# Swaps in an antibody Fv against a Bacillus Ig-like domain

The starting design was an antibody Fv modelled against an Ig-like domain-containing protein from Bacillus. It sat across several target loops and neighbouring strands, using both chains. All structures and binding outcomes described here were computed, not measured.

Target sequence: MAGNPSELSNELSVTTKPAPVPDPESISVSPSSKTLNVGETQQITATVSPSGADQGVTYTSSNTSIATVTSSGKVTAVAAGSATITVKSKVKTTVKNTVSITVVDPAPSGGE

Starting design: VH: EVKLHQSGAELVNPGASVKISCKAPGYTSKINLMEWVKQRPGHGLEWIGEIVPDLGIINYNEKFKDKATFTADTSSNTAYMQLSSLTSDDSAVYYCAKRSTRYWGQGTTVTVSS VL: DIELTQSPSSMYASLGERVTITCKASQDIRKFVNWFQQKPGKSPKTLIYHADQLLDGVPSRFSGSGSGQDYSLIISSLEFEDMGIYYCLQRHNSPITFGGGTKLELK

In silico complex, binder last:
């Protein structure tokens, strides 16, 4: 058998090659659903697993007439209705999750 | 209560354009959304789309995105819809609406002459 | 697009009668339904929003109910001024869509 690998390891530490970056496997989102009044905002927190995977995500709204989302995940409630925000890994687009947004336009008891 | 005041009736030639205005009261909610709706006898009501000037948002119903153009003047609380390349199919009453389609303007009749 | 089917398309009713108009959606619309009335030559007047919320200034004889795909507008005791065409609309998904209307006529 070849010599003890531990005796070769200090030369290898000097010339270390980068560890493979694991592929994204899942995305957790917070909140998973939210009800907003028109004009309110909600920041989505997205975490890609495993923790060593690329954390980059994109956000899309199914209904920008009802709710919009920025590239950083900030949702704005536009009009009464329902929208789904899809959160996808930038590097592996089959890895995704969703946030359900419900927008209500409250009674005018607080003004218009 | 929101009172919306639309511009007057239009009689226009085929192929021309028309621009309809809708003025809202001076103070409105934080989101100043204005919607547009078309009504023709026999074709019911159709949502054309919306504009939210303060957010830079314009959304068109796909059926109207090559027909209608929305603009707004926030200093006068006035929204505009331009209809281009008019045909007889564009003859209708057009309404503006606010607060998630709760409040309606009085309507603007557009008649495209033959 | 979400399709809304109103029933009946027209009806005759007597003063004081209870009237029920229905709106069926092609999918669950989660109570995102408005009801409005339109008289000949006039603009729409909203009665009910979010399926069952009465707009301020609308007479209490009007009410709304429903969930899922099935919604109703109810006039508890018909008055002469209630003649006109009644429409539902949905806001659950864009584009916003409308029912075909229900014409209410005096018998």
């Amino acid at each position: 058998m070849a010599g003890n690998p531990s005796e070769l390891s200090n030369e290898l530490s000097v010339t270390t090659k980068p560890a493979p970056v694991p592929d994204p496997e899942s995305i957790s989102v917070s909140p998973s659903s939210k009800t907003l009044n028109v004009g309110e905002t909600q920041q989505i927190t997205a975490t890609v697993s495993p923790s060593g995977a690329d954390q980059g995500v994109t956000y899309t709204s199914s209904n920008t007439s009802i709710a919009t989302v920025t590239s950083s995940g900030k949702v704005t409630a536009v009009a009464a209705g329902s929208a789904t925000i899809t959160v996808k890994s930038k590097v592996k687009t089959t890895v995704k999750n969703t946030v359900s947004i419900t927008v209500v336009d409250p009674a005018p008891s607080g003004g218009e | 209560e929101v009172k919306l005041h639309q511009s007057g009736a239009e009689l226009v030639n085929p192929g021309a354009s028309v621009k309809i205005s809708c003025k809202a009261p001076g103070y409105t909610s934080k989101i100043n959304l204005m919607e547009w709706v078309k009504q023709r006898p026999g074709h019911g009501l159709e949502w054309i789309g919306e504009i939210v000037p303060d957010l830079g948002i314009i959304n068109y119903n796909e059926k109207f995105k090559d027909k209608a153009t929305f603009t707004a003047d926030t200093s006068s609380n006035t929204a505009y819809m331009q209809l281009s390349s008019l045909t007889s199919d564009d003859s209708a009453v057009y309404y503006c609406a606010k607060r998630s389609t709760r409040y309606w303007g009085q309507g603007t009749t557009v008649t495209v002459s033959s | 697009d979400i399709e809304l089917t109103q029933s009946p398309s027209s009806m005759y009713a007597s003063l004081g009668e209870r009237v029920t108009i229905t709106c069926k959606a092609s999918q669950d619309i989660r109570k995102f339904v408005n009801w409005f009335q339109q008289k000949p030559g006039k603009s729409p007047k909203t009665l009910i929003y979010h399926a069952d919320q009465l707009l301020d200034g609308v007479p209490s004889r009007f009410s709304g109910s429903g969930s899922g795909q099935d919604y109703s507008l109810i006039i508890s005791s018909l008055e002469f001024e209630d003649m006109g065409i009644y429409y539902c609309l949905q806001r659950h998904n864009s584009p916003i869509t409308f029912g075909g209307g229900t014409k209410l006529e005096l018998k």

Binder residues carry H: (heavy) or L: (light), and target residues have no prefix. Numbering is sequential along each chain.

H:I31 lay against V38 and G39, while H:E50, H:N59 and L:S94 hydrogen-bonded to the T64–S65 loop. H:S100, L:F32 and L:R91 surrounded A80, L:H92 paired backbones with S82, and H:R99 and H:R102 formed salt bridges with D105. Each trial was built on and compared with the reference, the best design up to that point.

## 1. H:L33V, H:N59L and H:S100M

The predicted effect of H:L33V, H:N59L and H:S100M was negative, and they were dropped. H:L33 had grazed V78 and A79, H:N59 had hydrogen-bonded to T64, and H:S100 to D105 and the A80 backbone. Losing polar side chains may have hurt, but the variant could not be placed reliably.

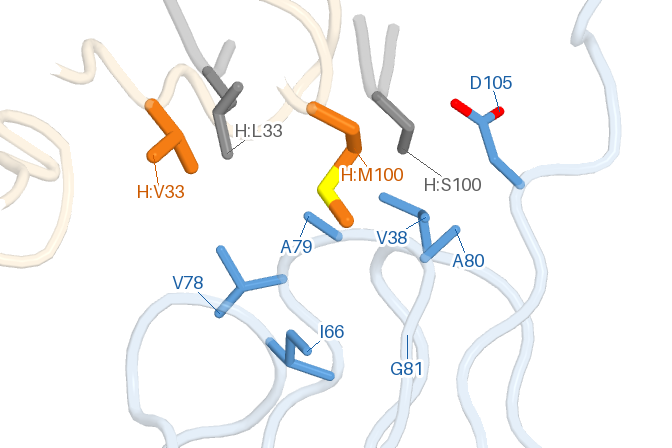
H:S100M and H:L33V near V78, A80 and D105, with old side chains gray, new ones orange and target residues blue. Each close-up shows one of several predicted models, with close polar atoms joined by dashes; the text follows the consensus of the predictions, so the two can differ.

## 2. H:K30P, L:R91A and L:S94G

With H:K30P, L:R91A and L:S94G, predicted affinity increased, and the variant became the reference. The proline rested against V38, whereas the lysine had had no lasting partner. The smaller light-chain residues gave up hydrogen bonds to the A80 backbone and S65, and H:S100 lost its D105 bond and A80 packing. New nonpolar contact or reduced crowding may have outweighed these losses, though no swap was isolated.

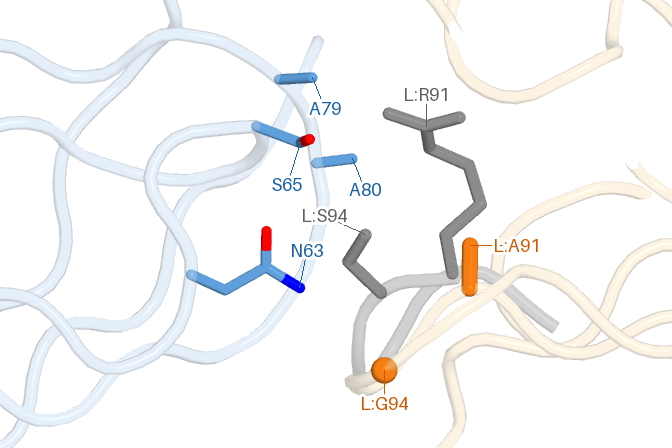
L:R91A and L:S94G beside N63, S65 and A80.

## 3. L:P95L

L:P95L left computed binding about level and was not kept. Neither residue made sustained contact with the target. Nearby, L:N93 merely traded one hydrogen bond to N63 for another made through its own backbone.

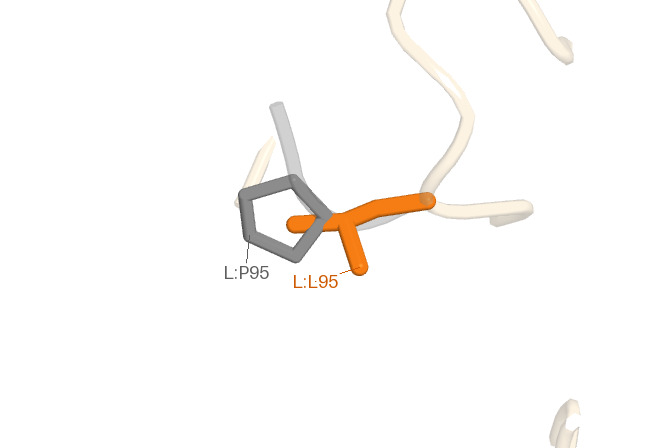
L:P95L, with no target residue close enough to draw.

## 4. H:S100R and L:I96V

The modelled interface improved with H:S100R and L:I96V, and both were carried forward. The serine had only brushed A79 and A80, whereas arginine lay against A79 and hydrogen-bonded to the S65 and A80 backbones. A long donor suits such carbonyl groups and is the likelier explanation, although L:I96V, without lasting target contact, may have helped indirectly.

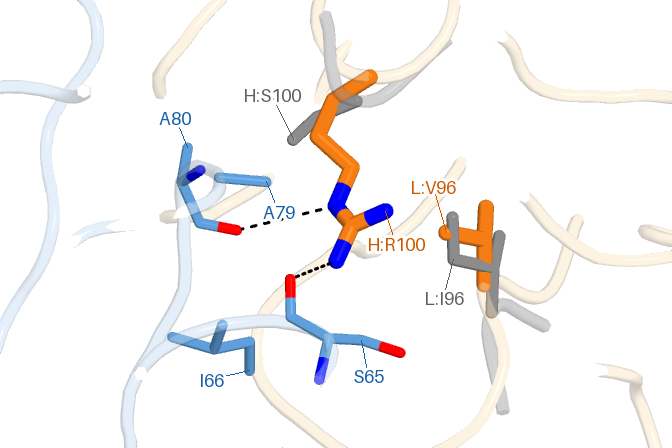
H:S100R and L:I96V with S65, A79 and A80.

## 5. H:R102L and L:K31G

Computed binding went down after H:R102L and L:K31G, so the reference stayed. The arginine's packing on D105 and bond to its backbone gave way to contacts with A107 from the leucine and L:Y49. These may have been poor compensation for a cation beside an acidic residue. L:K31G changed no direct contact but could have loosened its loop.

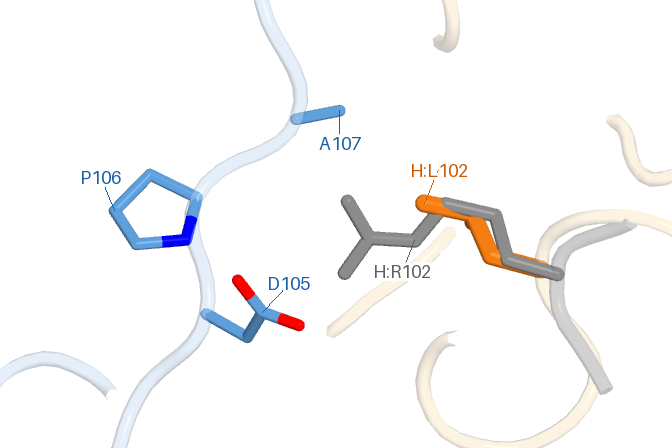
H:R102L alongside D105, P106 and A107.

## 6. L:P95V

L:P95V increased predicted affinity and joined the reference. Like proline, valine had no regular target partner. Elsewhere, L:N93 gained packing on S82 and a bond from its backbone to N63, H:I57 met T64, and L:F32 left V103. Since leucine had brought no gain, removing proline seems insufficient; valine's β-branched shape may have repositioned the loop.

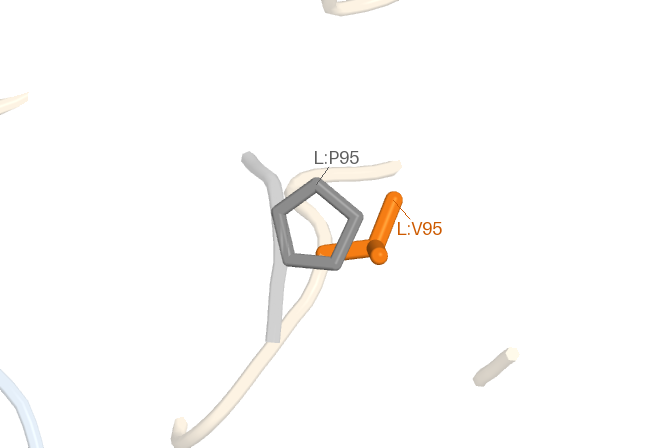
L:P95V, with no target residue within drawing range.

## 7. H:S29T and L:F32Y

H:S29T with L:F32Y had a negative predicted effect, and neither was retained. Tyrosine stayed against A80 and G81 and added hydrogen bonds to the G81 and V103 backbones, but lost T102. H:S29T removed a faint V38 contact. Burying a hydroxyl may have cost more than its bonds returned, though the two swaps were not separated.

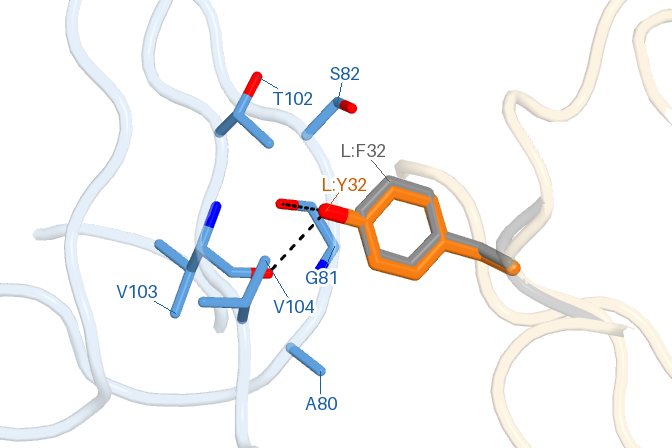
L:F32Y among A80, G81, T102 and V103.

## 8. H:R100H, H:R102G and L:H92F

The modelled interface deteriorated sharply with H:R100H, H:R102G and L:H92F, which were discarded. No dependable pose emerged. The arginines had bonded to the A80 and D105 backbones and L:H92 to S82, so shorter or nonpolar replacements plausibly weakened several anchors at once.

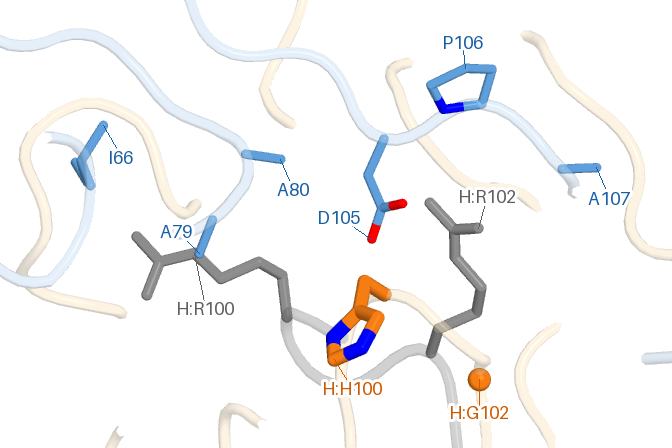
H:R100H and H:R102G laid onto the reference pose, near A80 and D105.

## 9. H:I31T and L:G94S

Predicted affinity was essentially unchanged by H:I31T and L:G94S, and the reference stood. Threonine lost isoleucine's packing on V38 and G39 but kept V78 and bonded to its backbone, while H:P30 picked up V38. These changes may have cancelled out. The restored serine, like glycine, only skimmed N63.

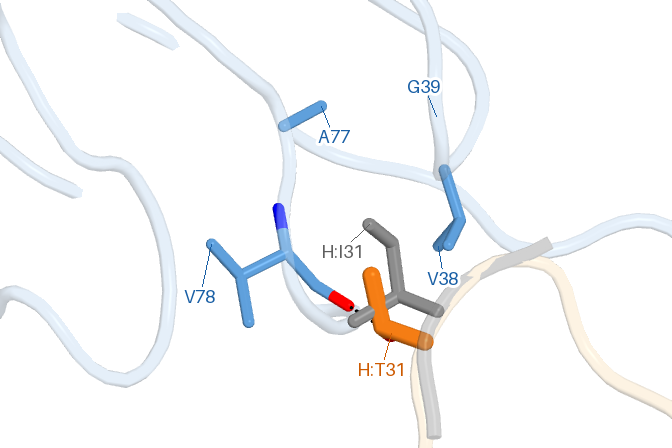
H:I31T next to V38, G39 and V78.

## 10. H:S29G, H:R99Y and L:N93K

H:S29G, H:R99Y and L:N93K sent computed binding far down and were rejected. Tyrosine hardly reached D105, forfeiting the salt bridge and the bond to the P106 backbone. The other swapped positions lost a faint V38 contact and S82 packing, while H:R100 left A79 and L:Y49 lost its bond to the A107 backbone. The missing charge pair is a plausible but unisolated cause.

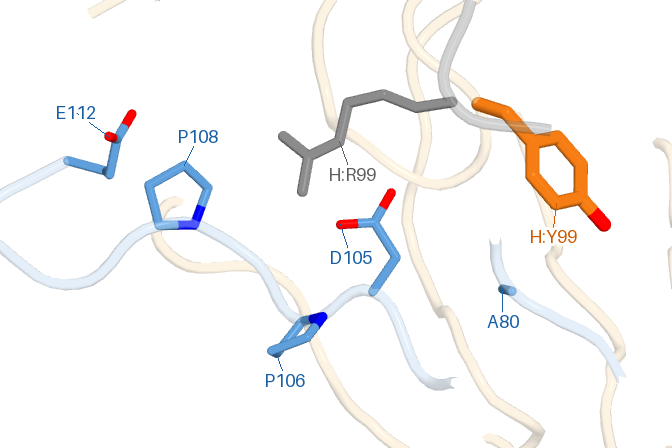
H:R99Y with D105, P106 and E112.

## 11. H:Y103R

Predicted affinity decreased with H:Y103R, so the tyrosine stayed. It had made no persistent target contact, and arginine only grazed E112, while H:R99 lost its bond to the P106 backbone. The tyrosine may therefore have supported the shape of this already arginine-rich loop.

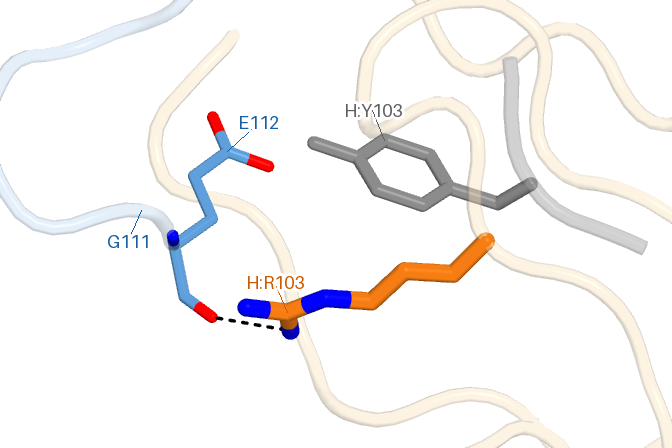
H:Y103R near G111 and E112.

## 12. H:R100I, L:H92Y and L:G94I

Together, H:R100I, L:H92Y and L:G94I had a strongly negative predicted effect and were set aside. The variant's placement was too uncertain to assign contacts. Isoleucine's side chain cannot reproduce the arginine's bond to A80, and the bulkier light-chain residues may have crowded S82 and N63.

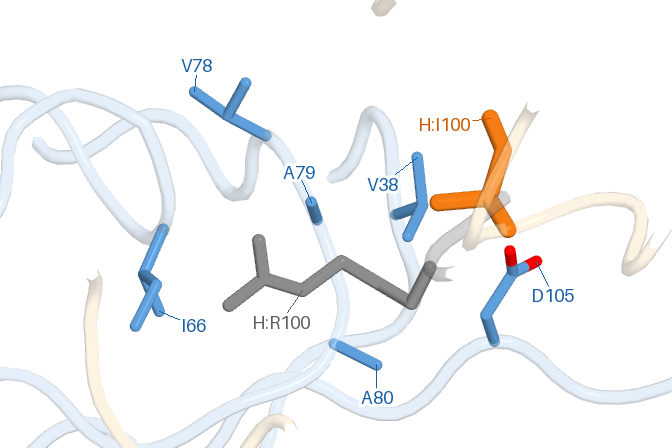
H:R100I laid onto the reference pose, beside A79 and A80.

## 13. H:T28S

H:T28S was roughly neutral for predicted binding and was not adopted. Threonine's marginal contact with E112 disappeared with serine, suggesting that it had contributed little.

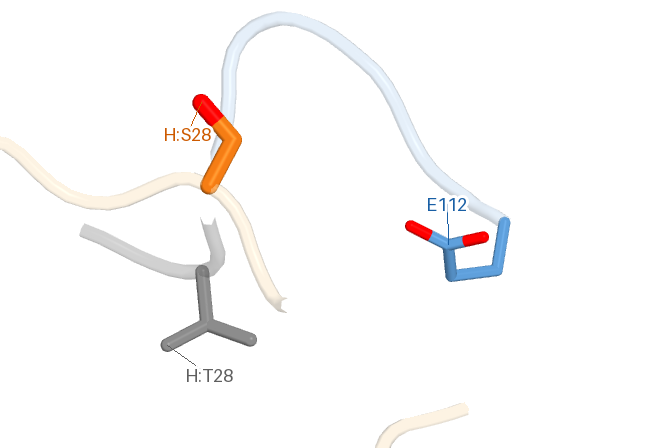
H:T28S with E112.

## 14. H:T28Y, L:H92S and L:G94N

After H:T28Y, L:H92S and L:G94N, predicted affinity decreased greatly, and the reference was retained. Serine kept the backbone pairing with S82 but not histidine's packing, and L:N93 also left S82. Tyrosine found no partner, and L:Y49 lost its A107 bond. New packing of L:N94 on N63 and L:R30 on S82 apparently did not compensate. The histidine side chain may matter, though the other swaps could share responsibility.

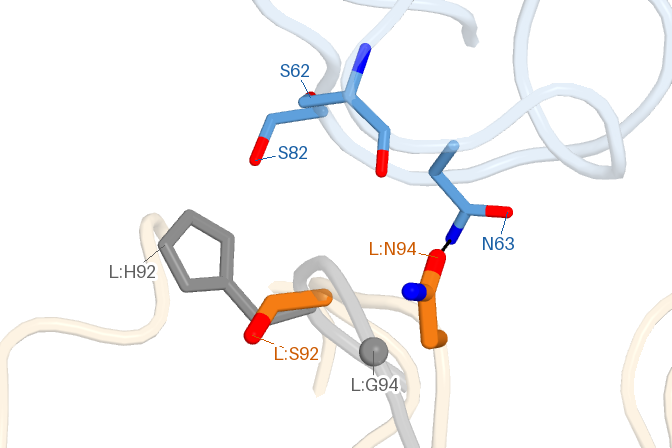
L:H92S and L:G94N beside S62, N63 and S82.

## 15. H:L55E

The modelled interface deteriorated severely with H:L55E alone, and leucine was kept. It had rested against V78, whereas glutamate held no target contact; L:N93 also lost its S82 packing. A carboxylate is costly to remove from water and gains little beside valine, which probably explains the result.

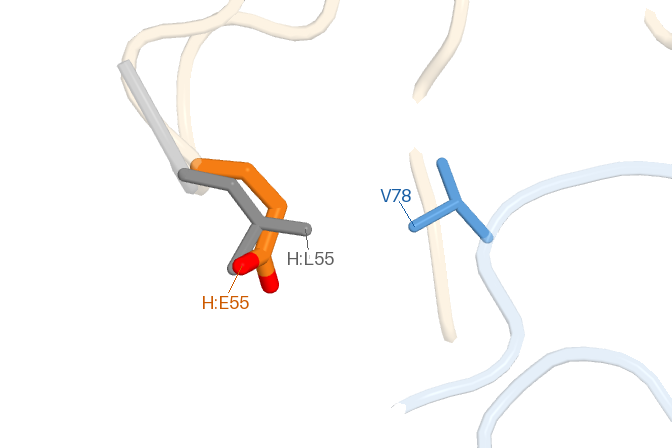
H:L55E near V78.

## The final design

The best design came from trial 6 and carried H:K30P, H:S100R, L:R91A, L:S94G, L:P95V and L:I96V. Its predicted binding was far better than the starting design's, and its interface was modelled with confidence.

Final sequence: VH: EVKLHQSGAELVNPGASVKISCKAPGYTSPINLMEWVKQRPGHGLEWIGEIVPDLGIINYNEKFKDKATFTADTSSNTAYMQLSSLTSDDSAVYYCAKRRTRYWGQGTTVTVSS VL: DIELTQSPSSMYASLGERVTITCKASQDIRKFVNWFQQKPGKSPKTLIYHADQLLDGVPSRFSGSGSGQDYSLIISSLEFEDMGIYYCLQAHNGVVTFGGGTKLELK

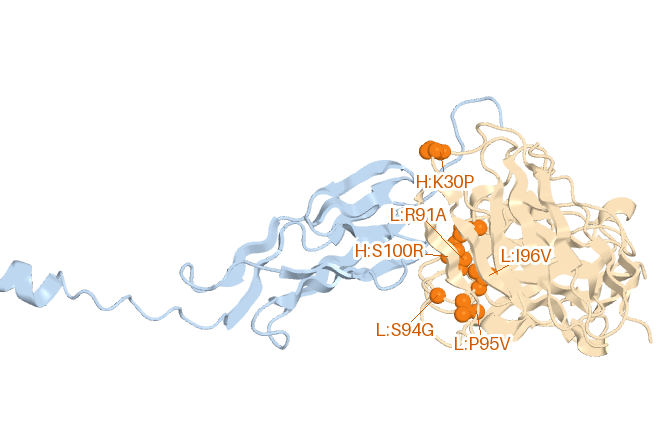
The final complex, with the target pale blue, the binder pale orange and side chains changed from the start as orange spheres.

## What this target wants

The predictions favor nonpolar cover over V78, supplied by H:I31, H:V52 and H:L55, although threonine was tolerated in place of H:I31. They favor long, positively charged donors around D105 and the A80 backbone, as in H:R99, H:R100 and H:R102. H:E50 and H:N59 provide polar partners for the N63–S65 loop.

On the light chain, the favored arrangement has L:F32 over A80, G81 and T102, with L:R30, L:H92 and L:N93 around S82. Small residues at L:91 and L:94 fit this arrangement, and valine at L:95 appears to help indirectly.

The predictions argue most directly against an acidic residue facing V78 and against arginine in place of H:Y103. Combined swaps also suggest keeping the interface arginines and L:H92. Extra hydrogen bonds alone did not guarantee better predicted binding.